A surface that mixes exposed aromatic rings with acidic side chains sets a binder a double task: it must cover the greasy parts without stranding charges or backbone polar groups away from water. This site on a ParB/Sulfiredoxin domain-containing protein from Pseudomonadota posed that problem, largely on loops. All structures and binding effects described here were predicted by computation, and none was measured.

The target sequence was: MQTISSQHFLDDDIVAAKLAAQDFEVSVSPEFEFDGQVIRVVLDGHHSLAAAKLAGVEPEWVTADATKNDTVALLERGDIETFLEATWGDGDYYNVDTKECVW

The starting design, a 91-residue minibinder, was: QKYYLRIKIYAPGLSFREKLAINKQLRKALENFDPEKIADALARLTTDGVEGSPDQITFRLDSGNEFTLRVSVSIDKEKGKVNIILRAPPN

This is the structural model for those sequences.
């Protein structure tokens, strides 16, 4: 399973604030299969993720609830490409651990 | 100074996979770009499958499909970011 993100640009001041507050909560999609790979998408908390990596700690992963999130509900219906377009941020999707582009 | 390429594609007639392919082709074509000459670099692209002009870029995908998109570019030197916006052709 890979955790992926499409947000490349981060504000260093915000990352520093998250680190100081020890705010390492990262919102992710449920796991899903796409293109033969099992993945989940970072939905929110990109600066907290960067802060956790600076601190050398595992992020606090929180899986978004599809019953209360219309974007995540797209995954539950099998509308995976629509979901990926809705969550597409400022660049290519990349593995948050390896930094390599997924596709 | 290191620059990040931000590529956004606003083309409702293209699928997500087609947008992914276009993004990859453009990033590869620009892997050694000079940020201060990015508009000139885009206009002169002749890498396999990517052909630029002053305001448009044509992409030939591995599928054989071909797409021409309007291009605009802006540079944020303070944050080290180049924004490249691709849009469906003019009406």
């Amino acid at each position: 399973m890979q955790t992926i993100s499409s947000q490349h640009f981060l504000d260093d001041d915000i990352v520093a604030a998250k680190l100081a507050a020890q705010d390492f909560e990262v919102s992710v999609s449920p796991e899903f299969e796409f293109d033969g790979q099992v993945i989940r998408v970072v939905l929110d908390g990109h600066h907290s993720l960067a802060a956790a990596k600076l601190a050398g700690v595992e992020p606090e992963w929180v899986t978004a609830d599809a019953t209360k999130n219309d974007t995540v509900a797209l995954l539950e219906r099998g509308d995976i490409e629509t979901f990926l377009e809705a969550t597409w941020g400022d660049g290519d999707y990349y593995n948050v651990d390896t930094k390599e582009c997924v596709w | 100074q290191k620059y990040y390429l931000r590529i956004k594609i606003y083309a409702p007639g293209l699928s997500f996979r087609e947008k992914l392919a276009i993004n990859k082709q453009l990033r590869k074509a620009l892997e050694n770009f000079d940020p201060e000459k990015i508009a000139d670099a885009l206009a002169r692209l002749t890498t396999d499958g990517v052909e630029g002009s002053p305001d448009q870029i044509t992409f030939r995908l591995d599928s054989g499909n071909e797409f021409t998109l309007r291009v605009s570019v802006s540079i944020d030197k303070e944050k080290g970011k180049v924004n490249i916006i691709l849009r469906a052709p003019p009406n």

The binder's first helix laid Phe16 and Leu20 against the target's Trp88 and Trp103, while its Arg17 and Lys19 paired with nearby acidic residues. Its first strand reached the target's His8, Gly89 and Asp90. Each trial made substitutions in the current lead, the best binder up to that point.

Trial 1 combined F16V, R17G and L20Y, and ranked worse than the starting design. The binder's Phe16 had nestled among target residues including Leu84, Trp88, Tyr93 and Trp103, and its Arg17 had formed salt bridges with the target's Asp35 and Glu81. Valine offers less surface and glycine no charge, but the variant could not be placed reliably, leaving the cause uncertain.

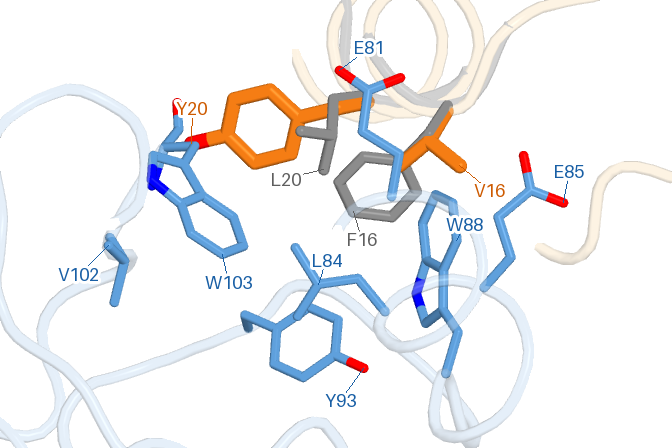
F16V and L20Y laid onto the earlier pose, with old side chains gray, new ones orange, and target residues including Trp88, Tyr93 and Trp103 blue. In every panel, a dashed line is a polar contact in that particular model; the text goes by what most predictions agree on, which may be fewer bonds.

Y4D and R27I, in trial 2, were predicted to be harmful. The binder's Tyr4 had packed against and hydrogen-bonded to the target's His8, while its Arg27 had grazed the target's Gly91 and Asp92. No dependable pose emerged, though making the binder more negative plausibly suited this acidic site poorly.

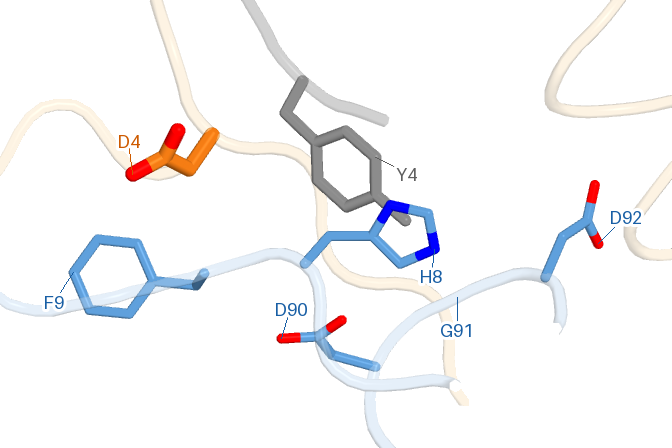
Y4D with the target's His8, Phe9 and Asp90.

Trial 3 paired L20R with S63N and ranked worse. The binder's Leu20 had rested on the target's Trp88 and Trp103, whereas its loop residue Ser63 had no lasting contact. Suspicion therefore fell on the arginine, although its placement was unresolved.

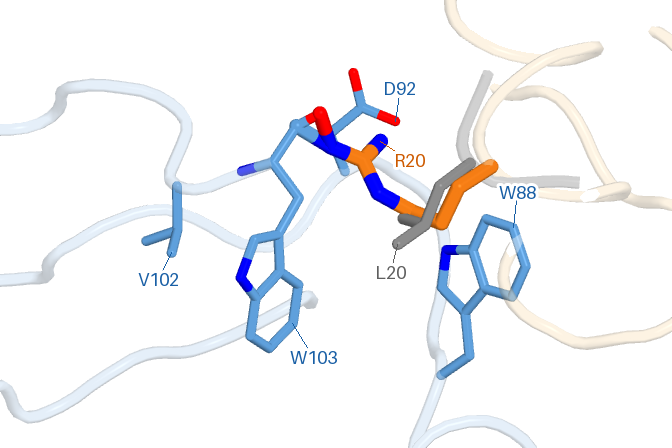
L20R with the target's Trp88, Asp92, Val102 and Trp103.

In trial 4, R6L, F16L and R27Q were predicted to destabilize the complex. The binder gave up Arg6, which had lain against the target's Asp90, along with another positive charge and the ring at position 16. Without a credible pose, the costs in charge and packing could not be separated.

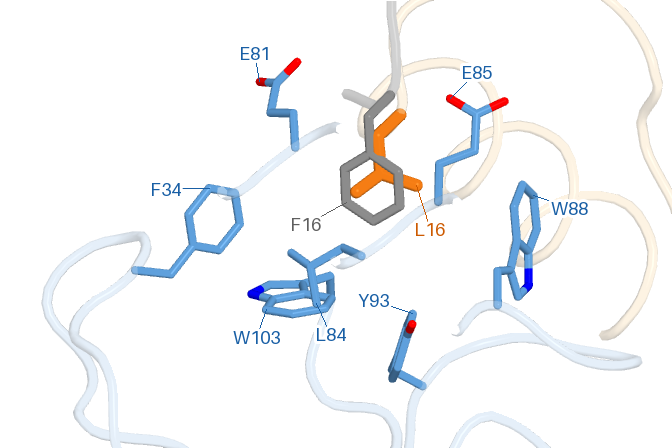
F16L amid the target's Leu84, Trp88, Tyr93 and Trp103.

Trial 5 tested L20R alone, and it ranked worse. This substitution was thus enough to do harm without S63N. The new contacts were uncertain, but a long, charged side chain probably fitted poorly where leucine had met the target's tryptophans.

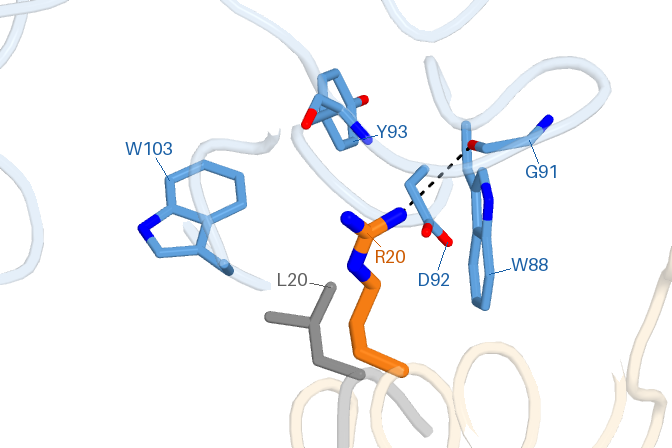
L20R beside the target's Trp88, Tyr93 and Trp103.

Y4R, in trial 6, was predicted to be harmless but brought no gain. The binder's new arginine leaned on the target's Phe9, replacing the tyrosine's packing and hydrogen bond with the target's His8. Arginine can lie flat on an aromatic ring, so the exchange may have been roughly even. The starting design remained the current lead.

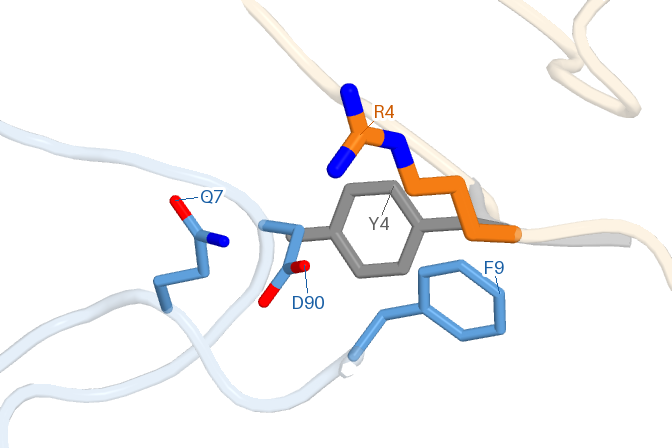
Y4R with the target's Gln7, Phe9 and Asp90, the old binder laid onto the new pose.

Trial 7 introduced L14A and K19P, which ranked worse. The binder's Leu14 had no regular partner, but its Lys19 had formed a salt bridge with the target's Glu85 and touched Trp88. Proline removes that charge and tends to disrupt helices, a likely explanation, though no trustworthy pose was available to support it.

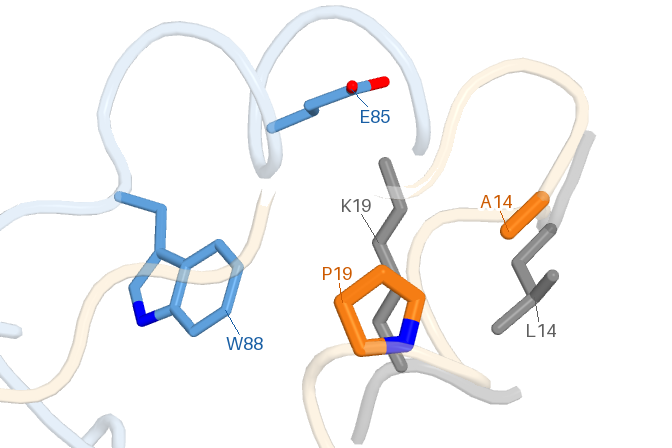
K19P and L14A with the target's Glu85 and Trp88.

In trial 8, N23T was predicted to be helpful. Both asparagine and threonine at this helix position only brushed the target's Trp88 and Asp92, so the contacts did not explain the gain. The variant became the current lead.

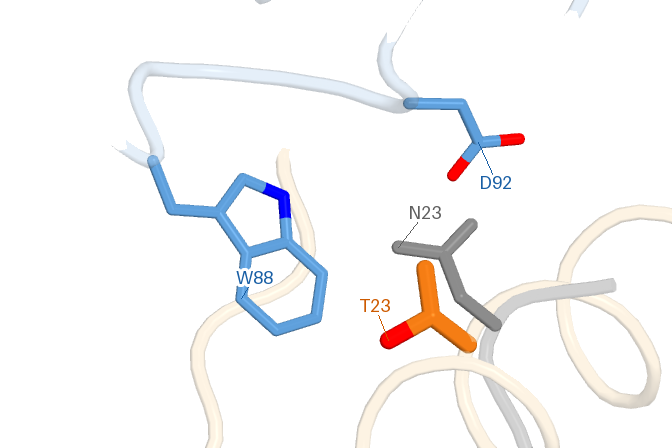
N23T beside the target's Trp88 and Asp92.

Trial 9 added L20N and ranked worse than that new lead. A small polar amide replaced the leucine that had covered the target's Trp88 and Trp103. Lost hydrophobic contact was a reasonable inference, although the binding geometry was left undetermined.

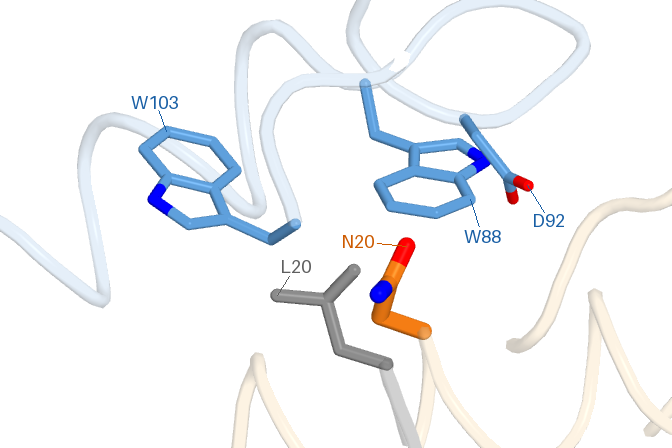
L20N with the target's Trp88, Asp92 and Trp103.

With F16V, R17K and K24W, trial 10 ranked far worse. Besides shrinking the binder's Phe16 and altering its salt-bridging Arg17, this put a bulky neutral ring in place of its Lys24, which had hydrogen-bonded to the backbone of the target's Trp103. The variant had no convincing pose, and no single substitution could be blamed.

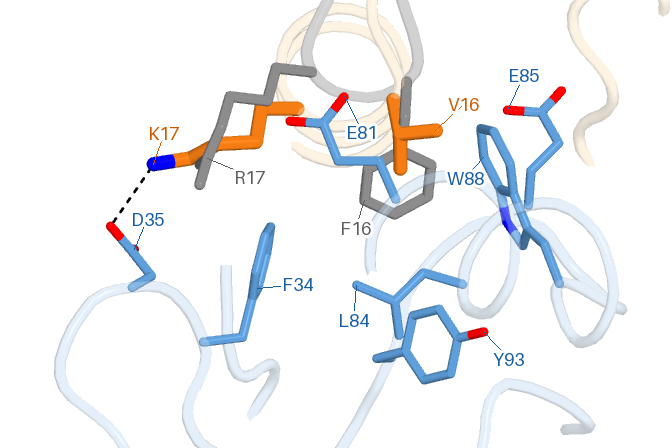
F16V and R17K with the target's Phe34, Asp35, Glu81 and Trp88.

Trial 11, L20T with R27L, was predicted to destabilize the complex severely. In the current lead, the binder's Arg27 formed a salt bridge with the target's Asp92, which leucine could not supply. Threonine also offered the target's tryptophans less hydrocarbon than the binder's Leu20 had. Either loss could have mattered, but the new arrangement remained unclear.

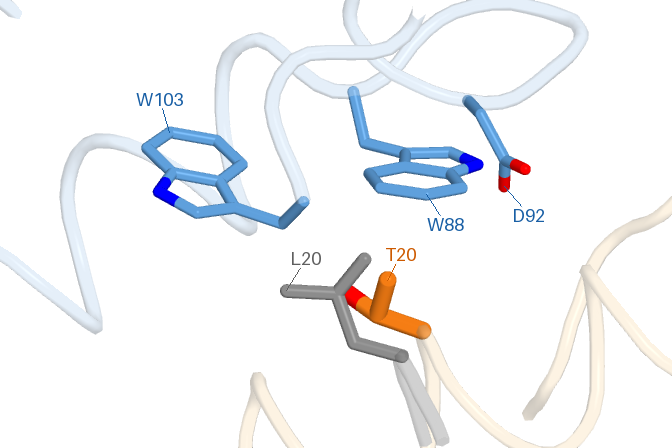
L20T near the target's Trp88, Asp92 and Trp103.

Trial 12 brought together L20N, T23A and K24R, and ranked far better. The binder's Asn20 still met the target's Trp88, and now also touched Asp92 and hydrogen-bonded to the backbone of Tyr93. Its Ala23 settled against the target's Trp88 and Asp92, which threonine had only skimmed. Its Arg24 kept the hydrogen bond to the target's Trp103 backbone while shifting its packing to Asp92 and Cys101.

Elsewhere, the binder's Ile7 backbone gained a hydrogen bond to the target's Trp88, and its Lys2 reached the target's Phe9 and Asp12. Its Tyr4 and Lys19 stopped packing against the target's His8 and Trp88, respectively. Since L20N alone had ranked worse, context mattered: perhaps the smaller alanine let the helix sit where asparagine could satisfy its polar group. All three substitutions were carried forward.

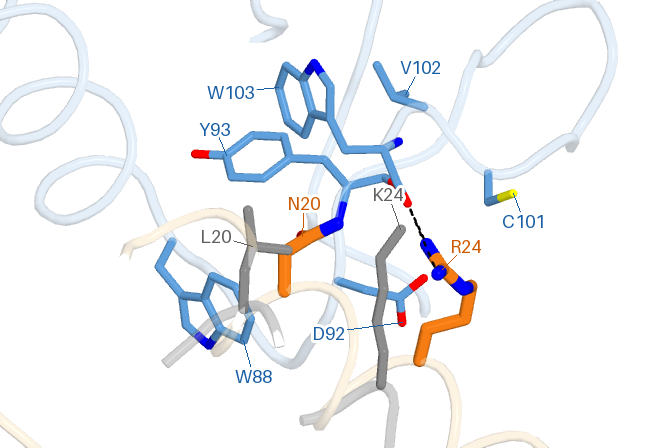
L20N and K24R with the target's Trp88, Asp92, Tyr93, Cys101 and Trp103.

Y3E, F16L and K19R, in trial 13, were predicted to be very harmful. The binder's Leu16 still touched the target's Leu84, Trp88 and Trp103, but lacked phenylalanine's reach to Glu81, Glu85 and Tyr93. Its Arg19 preserved the salt bridge to the target's Glu85, and its Glu3 met the target's His8, while its Lys2 and Tyr4 left the target's Phe9. Thinner packing at position 16 was a plausible contributor, and contacts gained elsewhere did not compensate.

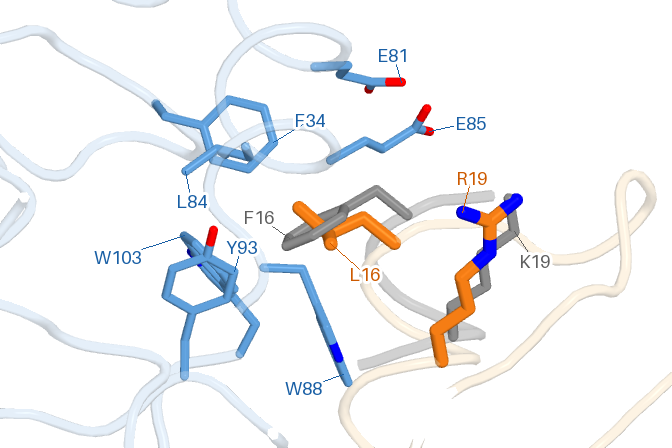
F16L and K19R with the target's Leu84, Glu85, Trp88, Tyr93 and Trp103.

Trial 14 made D48G and K81R, which were predicted to stabilize the complex. These positions, in the binder's second helix and fourth strand, had no persistent target contact before or after, and the binder's Lys2 lost its packing on the target's Phe9. The interface offered no explanation for the improvement. Both substitutions joined the current lead.

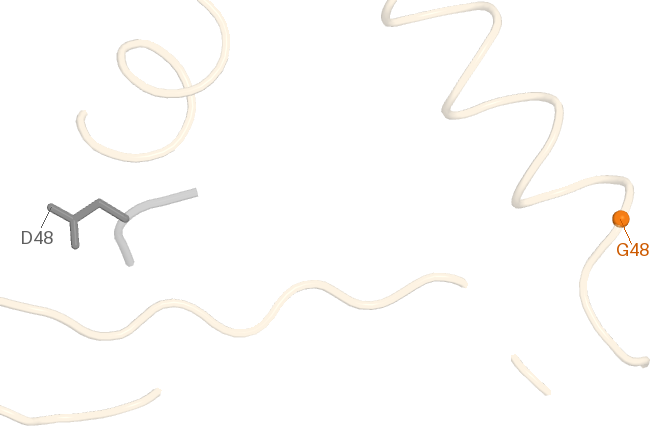
D48G, the old binder laid onto the new pose, with no target residue near enough to draw.

L5I left the ranking essentially unchanged in trial 15 and was not kept. Either isomer at this position in the first strand made only glancing contact with the target's Asp90, consistent with the lack of effect.

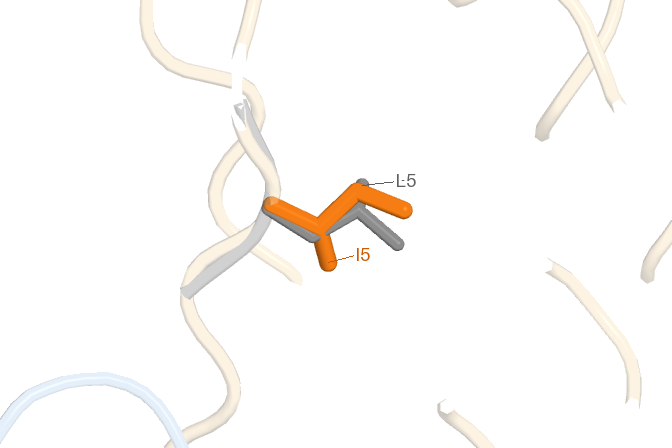
L5I, with no target residue close enough to show.

In trial 16, Y4F, R24L and R27K ranked far worse. The binder's Arg27 had by now become well connected, touching the target's His8, hydrogen-bonding to the Asp90 backbone and forming salt bridges with Asp90 and Asp92. Lysine keeps the charge but may not span such a network. Leucine could not reproduce the hydrogen bond from the binder's Arg24 to the target's Trp103, while Y4F retained a ring where tyrosine had met the target's Phe9. No reliable pose showed which change mattered.

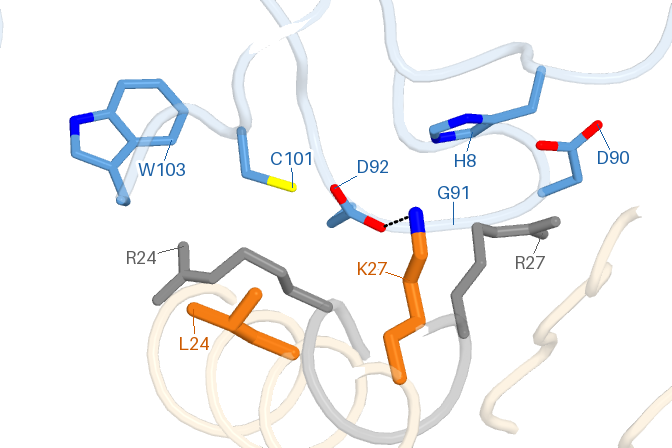
R27K and R24L with the target's His8, Asp90, Asp92, Cys101 and Trp103.

Trial 17 restored two starting residues through A23N and R24K, and was predicted to be strongly harmful. The binder's Asn23 touched the target's Trp88, but neither it nor the binder's Asn20 packed against the target's Asp92 any longer. The binder's Ile7 also lost its backbone hydrogen bonds to the target's Trp88 and Asp90. Its Lys24 did gain a salt bridge to the target's Asp92, suggesting that close fit counted for more here than an added charge pair.

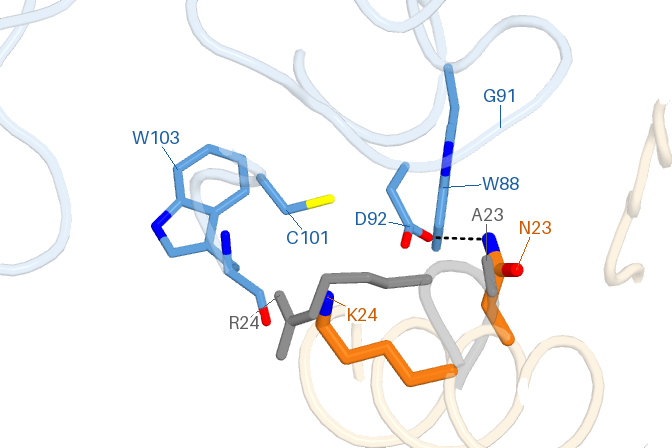
R24K and A23N with the target's Trp88, Asp92, Cys101 and Trp103.

R6Q, K8R and R17E ranked about level with the current lead in trial 18 and were not adopted. The binder's Gln6 stayed against the target's Asp90, and its Arg8 turned a faint contact into hydrogen bonds with the backbone of the target's Trp88 and Gly89. Its Glu17 lay against the target's Phe34 and Trp103, but traded a salt bridge for like charges near Asp35 and Glu81. Gains and losses may have cancelled.

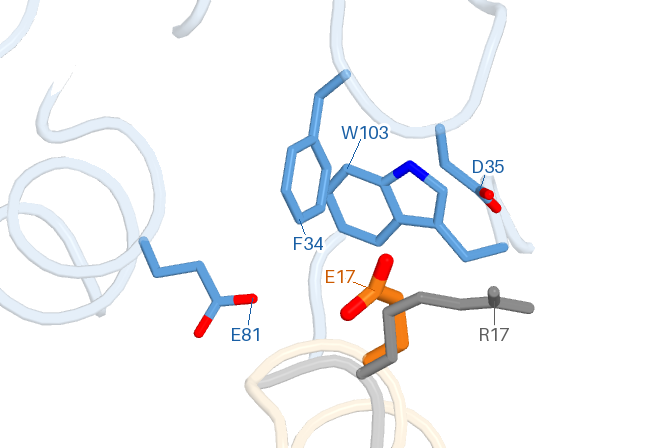
R17E with the target's Phe34, Asp35, Glu81 and Trp103.

Trial 19 combined N20R with N83K and ranked far worse. The binder's Asn83, in the fourth strand, had no sustained target contact, whereas its Asn20 had fitted among the target's Trp88, Asp92 and Trp103 while bonding to the Tyr93 backbone. The variant could not be positioned with confidence, but as in trial 5, arginine was probably too bulky for that space.

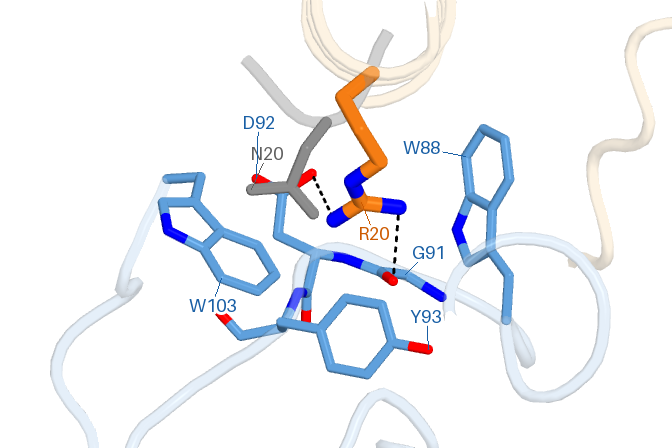
N20R with the target's Trp88, Asp92, Tyr93 and Trp103.

The best design overall came from trial 14. It differed from the start by L20N, N23A, K24R, D48G and K81R, ranked far better, and had a confidently predicted interface.

Its sequence was: QKYYLRIKIYAPGLSFREKNAIARQLRKALENFDPEKIADALARLTTGGVEGSPDQITFRLDSGNEFTLRVSVSIDKEKGRVNIILRAPPN

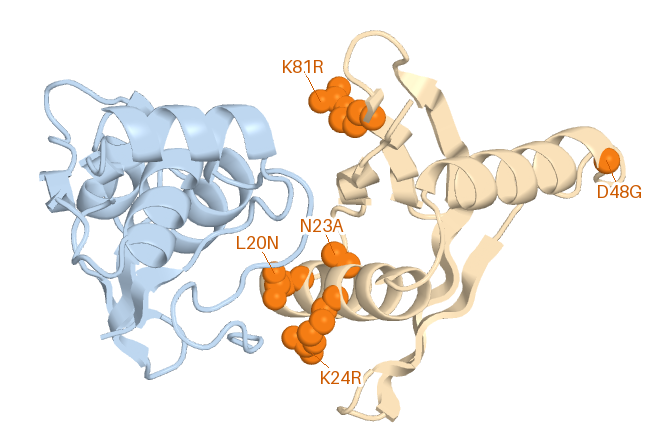
The whole final complex, with the target pale blue, the binder pale orange, and side chains that differ from the start as orange spheres.

The predictions favored a binder whose first helix combined an aromatic anchor with closely fitted polar contacts. That meant phenylalanine at binder position 16 against the target's Leu84, Trp88, Tyr93 and Trp103, and the binder's Asn20, Ala23 and Arg24 as a set: a compact amide and a long donor reaching the target's backbone, with a small residue between them. The binder's Lys19 and Arg27 matched the target's carboxylates, while the backbone of its Ile7 tied the first strand to the target's Trp88 and Asp90. Binder positions 4 and 5 tolerated the single changes tried, as did 6, 8 and 17 when changed together.

The predictions disfavored arginine at binder position 20, and asparagine there without its accompanying changes. On the less direct evidence of combined substitutions, they also argued against smaller aliphatic residues at 16, proline at 19, a return to asparagine at 23, and replacing the arginines at 24 and 27.